Side-chain choices in a helical minibinder for Cas1

The surface that the binder covered on Streptococcus Cas1, a CRISPR-associated endonuclease, was mainly a helical strip of isoleucines, leucines and tyrosines, bordered by charged residues and a glycine-rich loop. The binder, 81 residues long, laid two helices against it. All structures and effects on binding described here came from computational prediction, and none from experiment.

Target sequence: MNLEQARSIAEIMGIEGRLAKSYFYLLNLLIIDGFHFSGRSRRPALDKFNTLLNFGYSILYSCFMGLIRKNGLSLGFGVMHQPHEHHAVLASDLMEEWRPVIVDDTVLGLINRQEILEEHFIEKEDGIFLTPEGIEIFSRAMRERILEIHHYVELDKNRYTFLYAADQQIKSLIRSFEALDPAEYVSSYTGGGKDGLL

Starting binder: MTKAERKEIIRKQIFKAAAEFDAELAELKKINAELLEMKAKITGGATEREYLRRLRAFQRRVRRADDMFFRINELIREWRL

A model of the two together, with the target as the first chain:
Amino acid sequence: MNLEQARSIAEIMGIEGRLAKSYFYLLNLLIIDGFHFSGRSRRPALDKFNTLLNFGYSILYSCFMGLIRKNGLSLGFGVMHQPHEHHAVLASDLMEEWRPVIVDDTVLGLINRQEILEEHFIEKEDGIFLTPEGIEIFSRAMRERILEIHHYVELDKNRYTFLYAADQQIKSLIRSFEALDPAEYVSSYTGGGKDGLL
Amino acid sequence: MTKAERKEIIRKQIFKAAAEFDAELAELKKINAELLEMKAKITGGATEREYLRRLRAFQRRVRRADDMFFRINELIREWRL
């Protein structure tokens, strides 16, 4: 890697990091009073909004772990590492593009339609947590979002559930590695689109 | 076109899109500050209706800025390939 390439990588990574902060600032502008937050917090969640994000992202992660196991993906795409650790890394990577449309949008909807309220949270010394009723409301909303049929793939006019679209994304990844051809492994490895499968 | 030439084209697109997003974000921050001032000055129905009209227009613009954000992320993924 030469100095010009290293500079380009650093500059693009800097943009990526700055965009993440900007995204959460924009989300904050779209929610009603009482649910505003001052940044991403994970452990502990410092506000009600982050409590919902943490829970939603855990659900989404579990979906991807299940889909990866279903498809039998091996660690390292060449049997280089133990399966379990690589499944977690792969699940985290694959879910990144889905976080906004599956989790963040669900959270925004619940807050702004006032389906989840301040009474559904309990403030404790070690963080903010959902009440049992709050857990039920959020879990139901996430299940509904996961099972809803939407237009998720830009180049495909068909509508799918999230689970189907994500499954097709994983299958396209597998096909890319089975080809063992650098020319076949080209840009836009975005699951499902080329095949248009139902 | 070579892989290096393709990456350079995409890199330029990323920087252009990022600059456009930065300008839009700066404008949104300015409008948000104006809206906060308007909210504090609501005295009745007419001022409240005007505030809500401006707020809804602002929120539509914020959602369009989200689209710019996602486009930049798509370009970055393409650049990495």

Each design was made from the best binder so far, called the reference, and compared with it. Mutations were carried forward only when predicted binding improved.

The first design changed Phe15 to Tyr and Leu81 to Ala. Phe15, in the first helix, lay against target Glu11 and Ile15, while the terminal Leu81 grazed target Tyr185. The binder bearing both mutations was predicted to engage Cas1 about as tightly as the reference. Tyr15 kept its neighbours and added a hydrogen bond to Glu11, whereas Ala81 made no lasting contact. The new bond may have done little more than replace one to water.

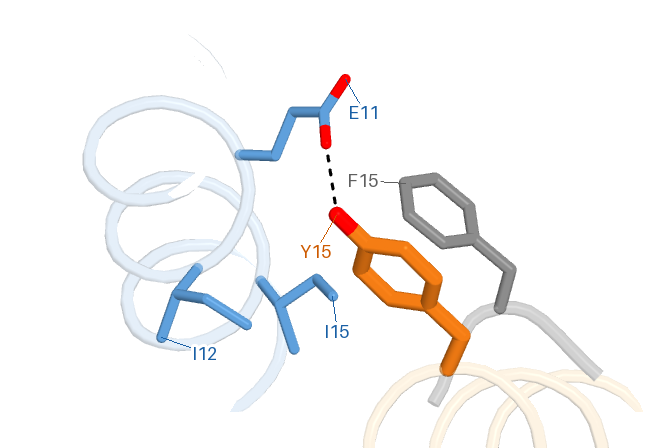
Phe15 to Tyr, with the old side chain in gray, the new one in orange, and target Glu11, Ile12 and Ile15 in blue. Throughout, dashed lines are the polar contacts of just the one model drawn; the text goes by what most predictions agree on, which may be fewer bonds.

In the second helix, Gln59 to Lys was paired with Asp67 to Arg. Gln59 touched target Leu30, and Asp67 had no stable partner. The computed verdict on binding was essentially no change. Lys59 still met Leu30 and Arg67 reached target Gly191 and Gly192, but other contacts disappeared, including that of binder Val62 with target Leu29. Gains and losses may have cancelled.

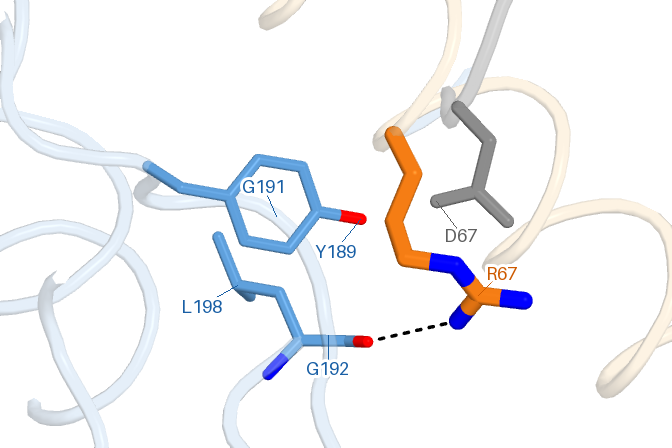
Asp67 to Arg, beside target Tyr189, Gly191, Gly192 and Leu198.

Phe15 to Leu replaced the ring that rested on target Glu11 and Ile15. With this mutation, the binder was expected to bind more tightly, and it became the reference. Leu15 touched only Glu11, which now also formed a salt bridge with binder Arg11. The smaller side chain may have left room for those charges to pair.

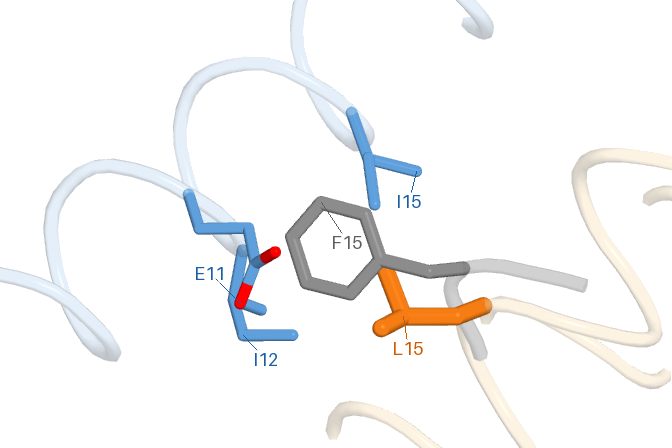
Phe15 to Leu, beside target Glu11, Ile12 and Ile15.

Leu25 to Met altered a first-helix residue seated against target Tyr25 and Leu26. According to the prediction, the binder was no better or worse at holding Cas1. Methionine preserved both contacts and extended to target Ser22, suggesting that either nonpolar side chain filled the space adequately.

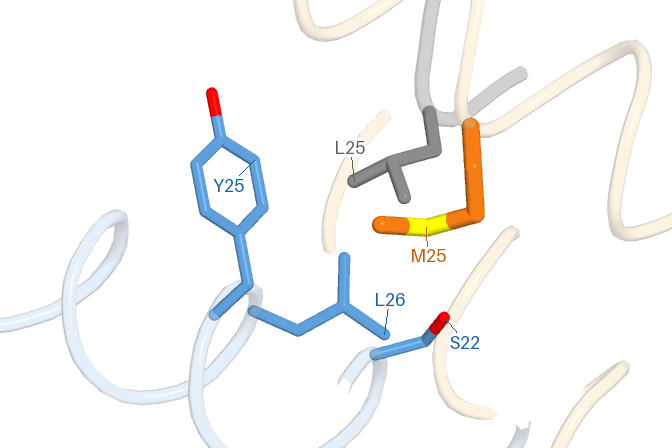
Leu25 to Met, with target Ser22, Tyr25 and Leu26.

Ile76 to Arg placed a charge where the second helix met target Ile12 and Glu16. The resulting binder was modelled as engaging Cas1 less tightly than the reference. Arg76 formed salt bridges with target Glu16 and Glu96 but lost Ile12. Charged groups must shed water to pair, and the bridges probably failed to repay the lost hydrophobic contact.

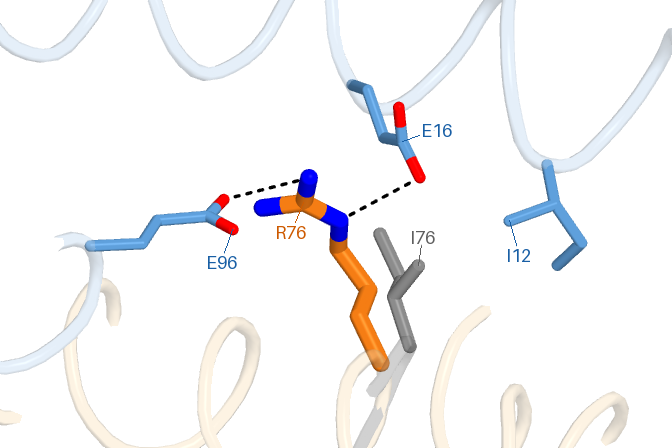
Ile76 to Arg, with target Ile12, Glu16 and Glu96.

Leu28 to Glu changed a first-helix residue that only brushed target Leu26. The predicted effect on binding was negligible. Glu28 brushed the same leucine, although a salt bridge between binder Arg77 and target Glu97 was lost. Position 28 seemed peripheral enough to tolerate a charge.

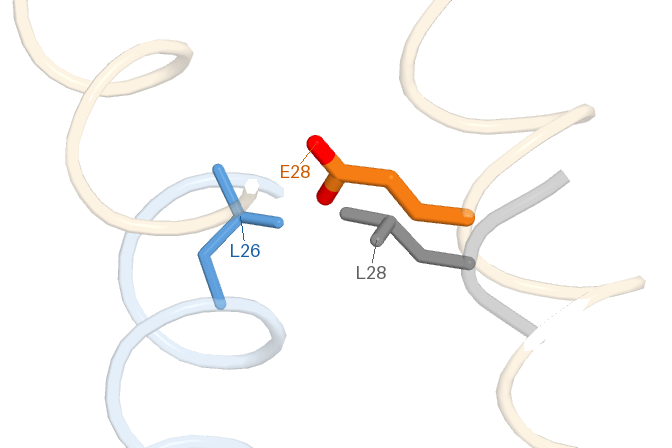
Leu28 to Glu, near target Leu26.

The next design combined Leu28 to Val with Phe69 to Thr. Leu28 lay just within reach of target Leu26, while Phe69, in the second helix, pressed against target Leu19 and Tyr23. With both mutations, tighter binding was expected, and both entered the reference. Val28 skimmed target Leu26 and Leu29, Thr69 retained only Leu19, and binder Asp66 now touched Tyr23. Removing the ring may have let the helix settle differently, but neither mutation was tested alone.

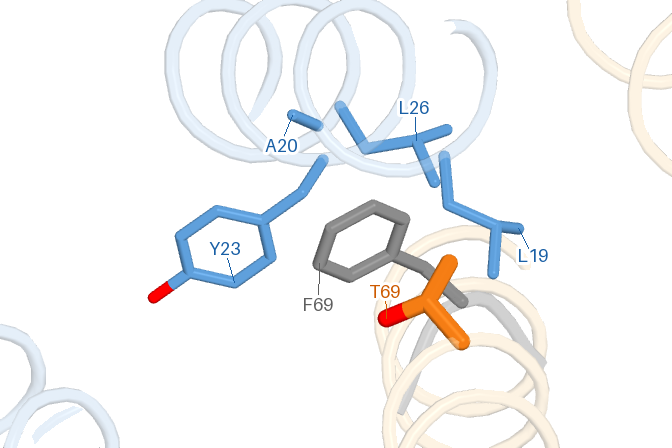
Phe69 to Thr, with target Leu19, Ala20, Tyr23 and Leu26.

Arg63 to Pro replaced a second-helix residue lying against target Leu30 and Leu198. The prediction made this binder worse at holding Cas1. Pro63 kept both contacts, but binder Gln59 lost touch with Leu30. Proline lacks the amide hydrogen needed for a helical hydrogen bond, so a disturbed backbone was the likely cause.

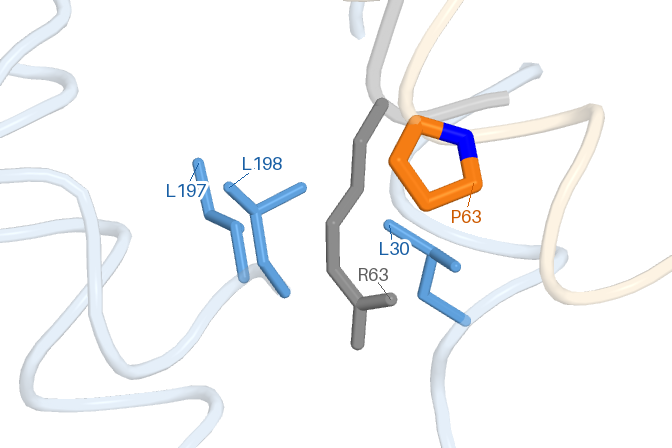
Arg63 to Pro, with target Leu30, Leu197 and Leu198.

Arg11 to His and Phe21 to Val were made together in the first helix. Arg11 paired with target Glu11, and Phe21 covered target Leu19, Ser22 and Leu26. The binder bearing them was predicted to engage Cas1 less tightly than the reference. His11 hydrogen-bonded to Glu11 and touched target Ser8 and Ile12, while Val21 scarcely reached Leu19. The missing salt bridge, the missing ring, or both could have been responsible.

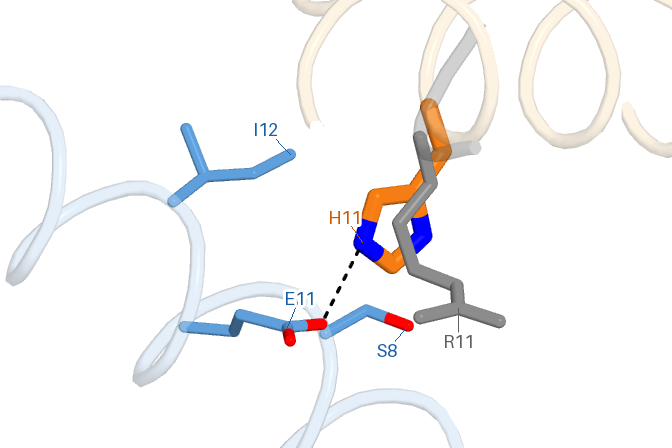
Arg11 to His, with target Ser8, Glu11 and Ile12.

Ala65 to Tyr and Asp66 to Trp enlarged adjacent residues of the second helix. Both had touched target Leu26, and Asp66 also met target Tyr23. The computed result was little change in binding. Trp66 spread over target Tyr23, Leu26, Leu27, Leu30, Asp104 and Asp105, and binder Arg63 gained a salt bridge to Asp105, but Tyr65 hardly touched Leu26. A poor fit at one position may have offset a benefit at the other.

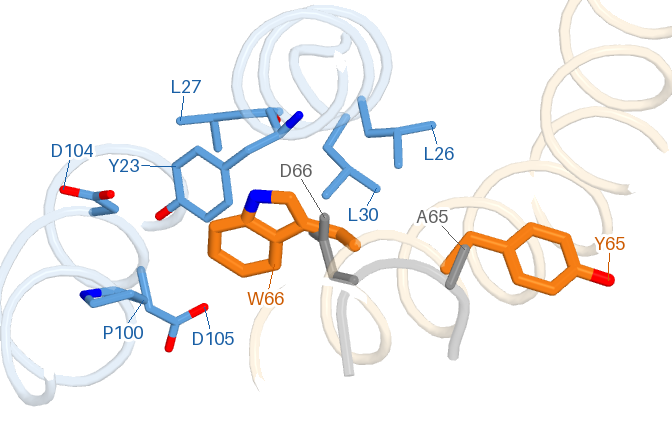
Asp66 to Trp and Ala65 to Tyr, with target Tyr23, Leu26, Leu27, Leu30, Pro100, Asp104 and Asp105.

Asp67 to Arg was then made alone, at a second-helix position still without a steady partner. With this mutation, the binder was expected to bind more tightly, and Arg67 joined the reference. It lay along target Gly191, Gly192, Gly193 and Leu198, where its length probably helped it reach the exposed backbone of the loop. Its earlier neutral showing might have reflected the accompanying Gln59 to Lys or the different reference.

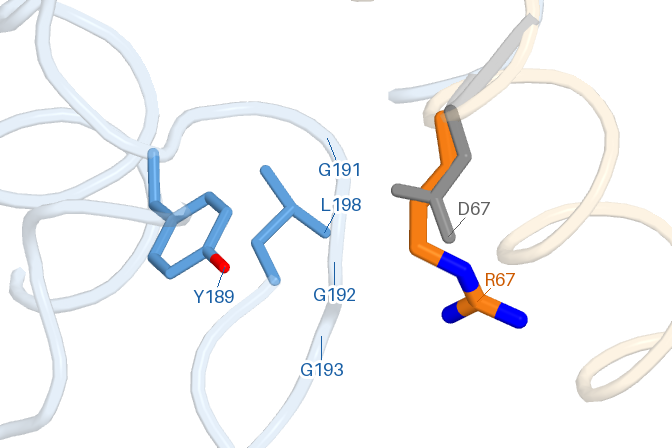
Asp67 to Arg, with target Tyr189, Gly191, Gly192, Gly193 and Leu198.

Phe70 to Thr removed a second-helix ring set among target Tyr23, Pro100, Gly191 and Leu198. According to the prediction, this left the binder worse at holding Cas1. Thr70 touched only target Thr190, and binder Arg67 lost target Gly192. Threonine was apparently too small to span the target's helices and loop as the ring had.

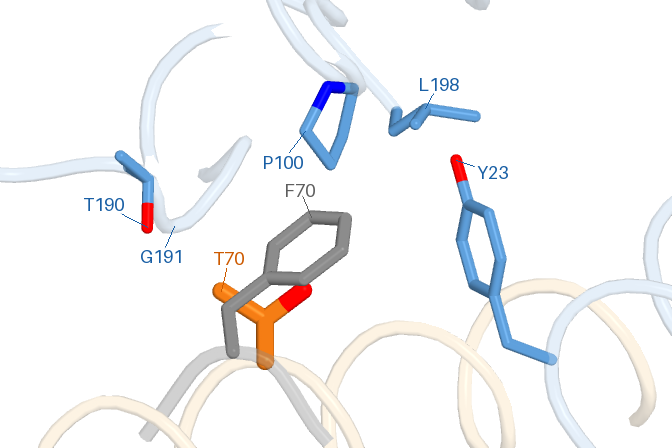
Phe70 to Thr, with target Tyr23, Pro100, Thr190, Gly191 and Leu198.

Thr47 to Ser trimmed a second-helix residue that made no sustained contact with Cas1. In the model, this binder engaged the target about as tightly as the reference. Ser47 also stayed clear of the target, which probably explained the result. Polar contacts made by binder Lys39 and Glu74 disappeared without evident cost.

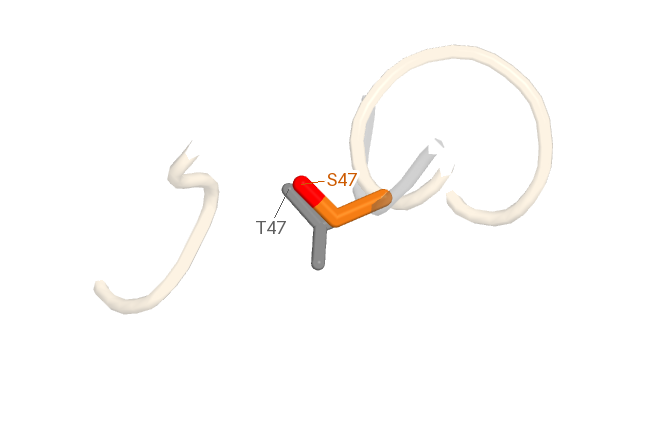
Thr47 to Ser, with no target residue close enough to be drawn.

Asp66 to Ile exchanged the acid beside target Tyr23 and Leu26 for a branched hydrocarbon. The predicted effect on binding was a gain, and the design became the reference. Ile66 kept those neighbours and added target Leu30 and Leu198. This oily patch likely suited isoleucine better than a carboxylate. Tryptophan had brought no net gain here, perhaps because of its bulk or the accompanying Tyr65.

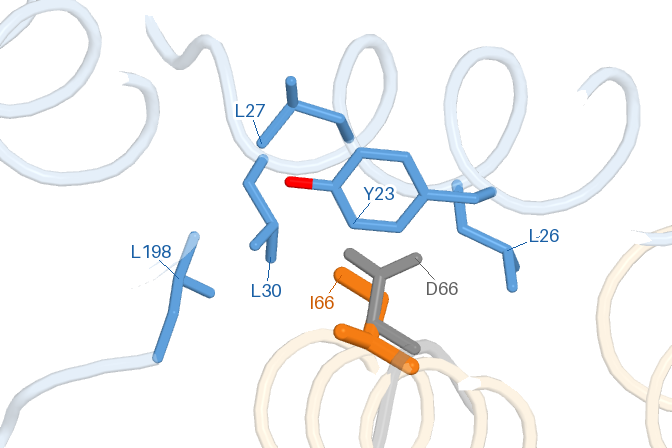
Asp66 to Ile, with target Tyr23, Leu26, Leu27, Leu30 and Leu198.

Trp79 to Phe shrank a ring near the end of the second helix that covered target Ser8, Ile9 and Ile12. With this mutation, the binder was expected to bind about as tightly as before. Phe79 retained only Ile12, suggesting that the wider reach of tryptophan added little.

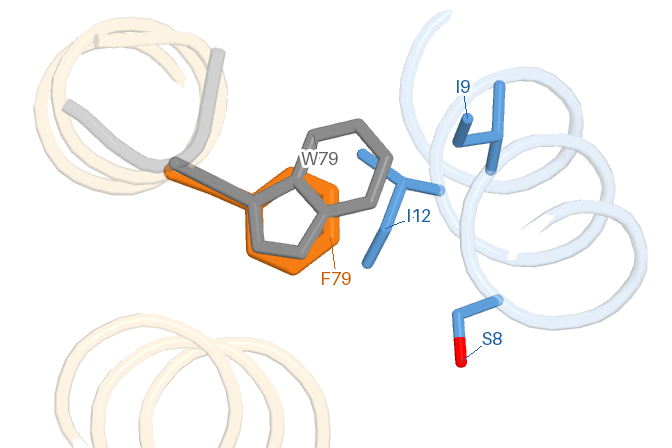
Trp79 to Phe, with target Ser8, Ile9 and Ile12.

Ile76 to Tyr was combined with Leu81 to Gln. Ile76 contacted target Ile12 and Glu16, and the terminal Leu81 now rested on target Pro182. By the prediction, the pair made the binder neither better nor worse at holding Cas1. Tyr76 lay against target Ile12, Ile15 and Glu16 and hydrogen-bonded to the target backbone, while Gln81 only grazed target Pro182 and Tyr185. Unlike arginine, tyrosine preserved the Ile12 contact, which may explain why it was tolerated.

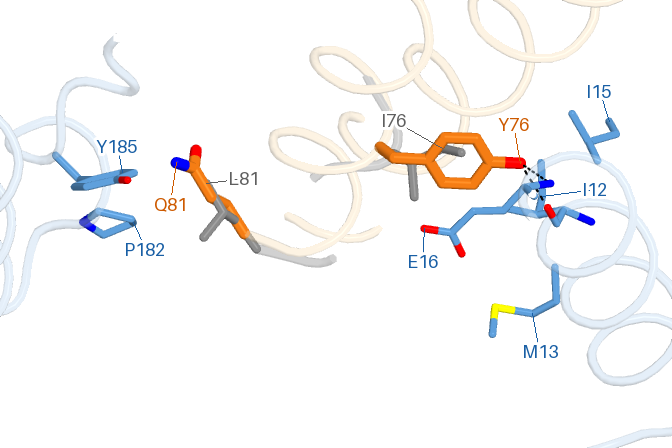
Ile76 to Tyr and Leu81 to Gln, with target Ile12, Met13, Ile15, Glu16, Pro182 and Tyr185.

Lys29 to Ala shortened a first-helix side chain that leaned on target Tyr25. The binder bearing it was predicted to engage Cas1 about as tightly as the reference. Ala29 scarcely reached the tyrosine, so the lysine's contact had probably contributed little.

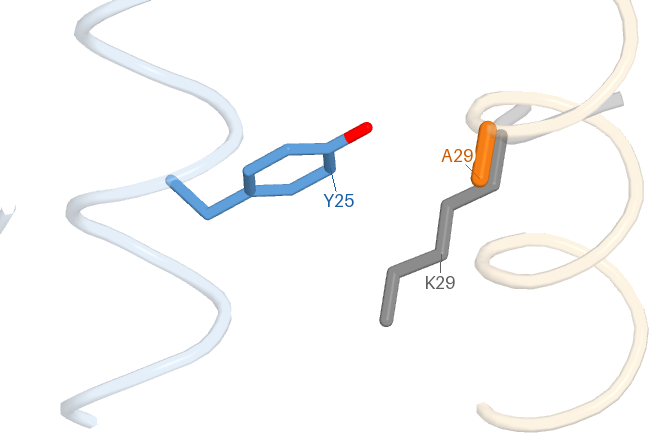
Lys29 to Ala, near target Tyr25.

The best design overall was the reference established by Asp66 to Ile, which also carried Phe15 to Leu, Leu28 to Val, Phe69 to Thr and Asp67 to Arg. It ranked far above the starting binder in predicted binding, and its interface was modelled with confidence.

Final binder: MTKAERKEIIRKQILKAAAEFDAELAEVKKINAELLEMKAKITGGATEREYLRRLRAFQRRVRRAIRMTFRINELIREWRL

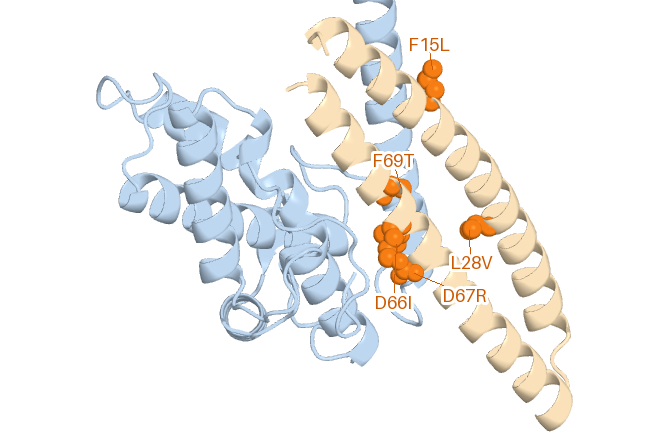
The final complex, with Cas1 in pale blue, the binder in pale orange, and side chains that differ from the start as orange spheres.

The predictions favored a nonpolar binder face along the target helix from Ile12 to Leu30. On the binder, this meant Phe21 over target Leu19 and Leu26, leucine or methionine at 25, isoleucine rather than aspartate at 66, Phe70 between target Tyr23 and the loop, and a side chain at 76 that stayed against target Ile12. Binder Ile14, Phe58, Val62 and Ile72 also lined this face but were never varied. At the margins, the predictions favored Arg67 along the glycine-rich loop and Leu15 beside the salt bridge from binder Arg11 to target Glu11. The smaller Val28 and Thr69 were supported only as a pair, as was keeping Arg11 and Phe21.

The changes to avoid, by the same predictions, were proline at helical position 63, a small residue at 70, and arginine at 76. Binder positions 29, 47, 79 and 81 tolerated the substitutions tried. Added hydrogen bonds, salt bridges or bulk did not reliably improve predicted binding, which seemed to depend more on a close fit to the target's hydrophobic strip.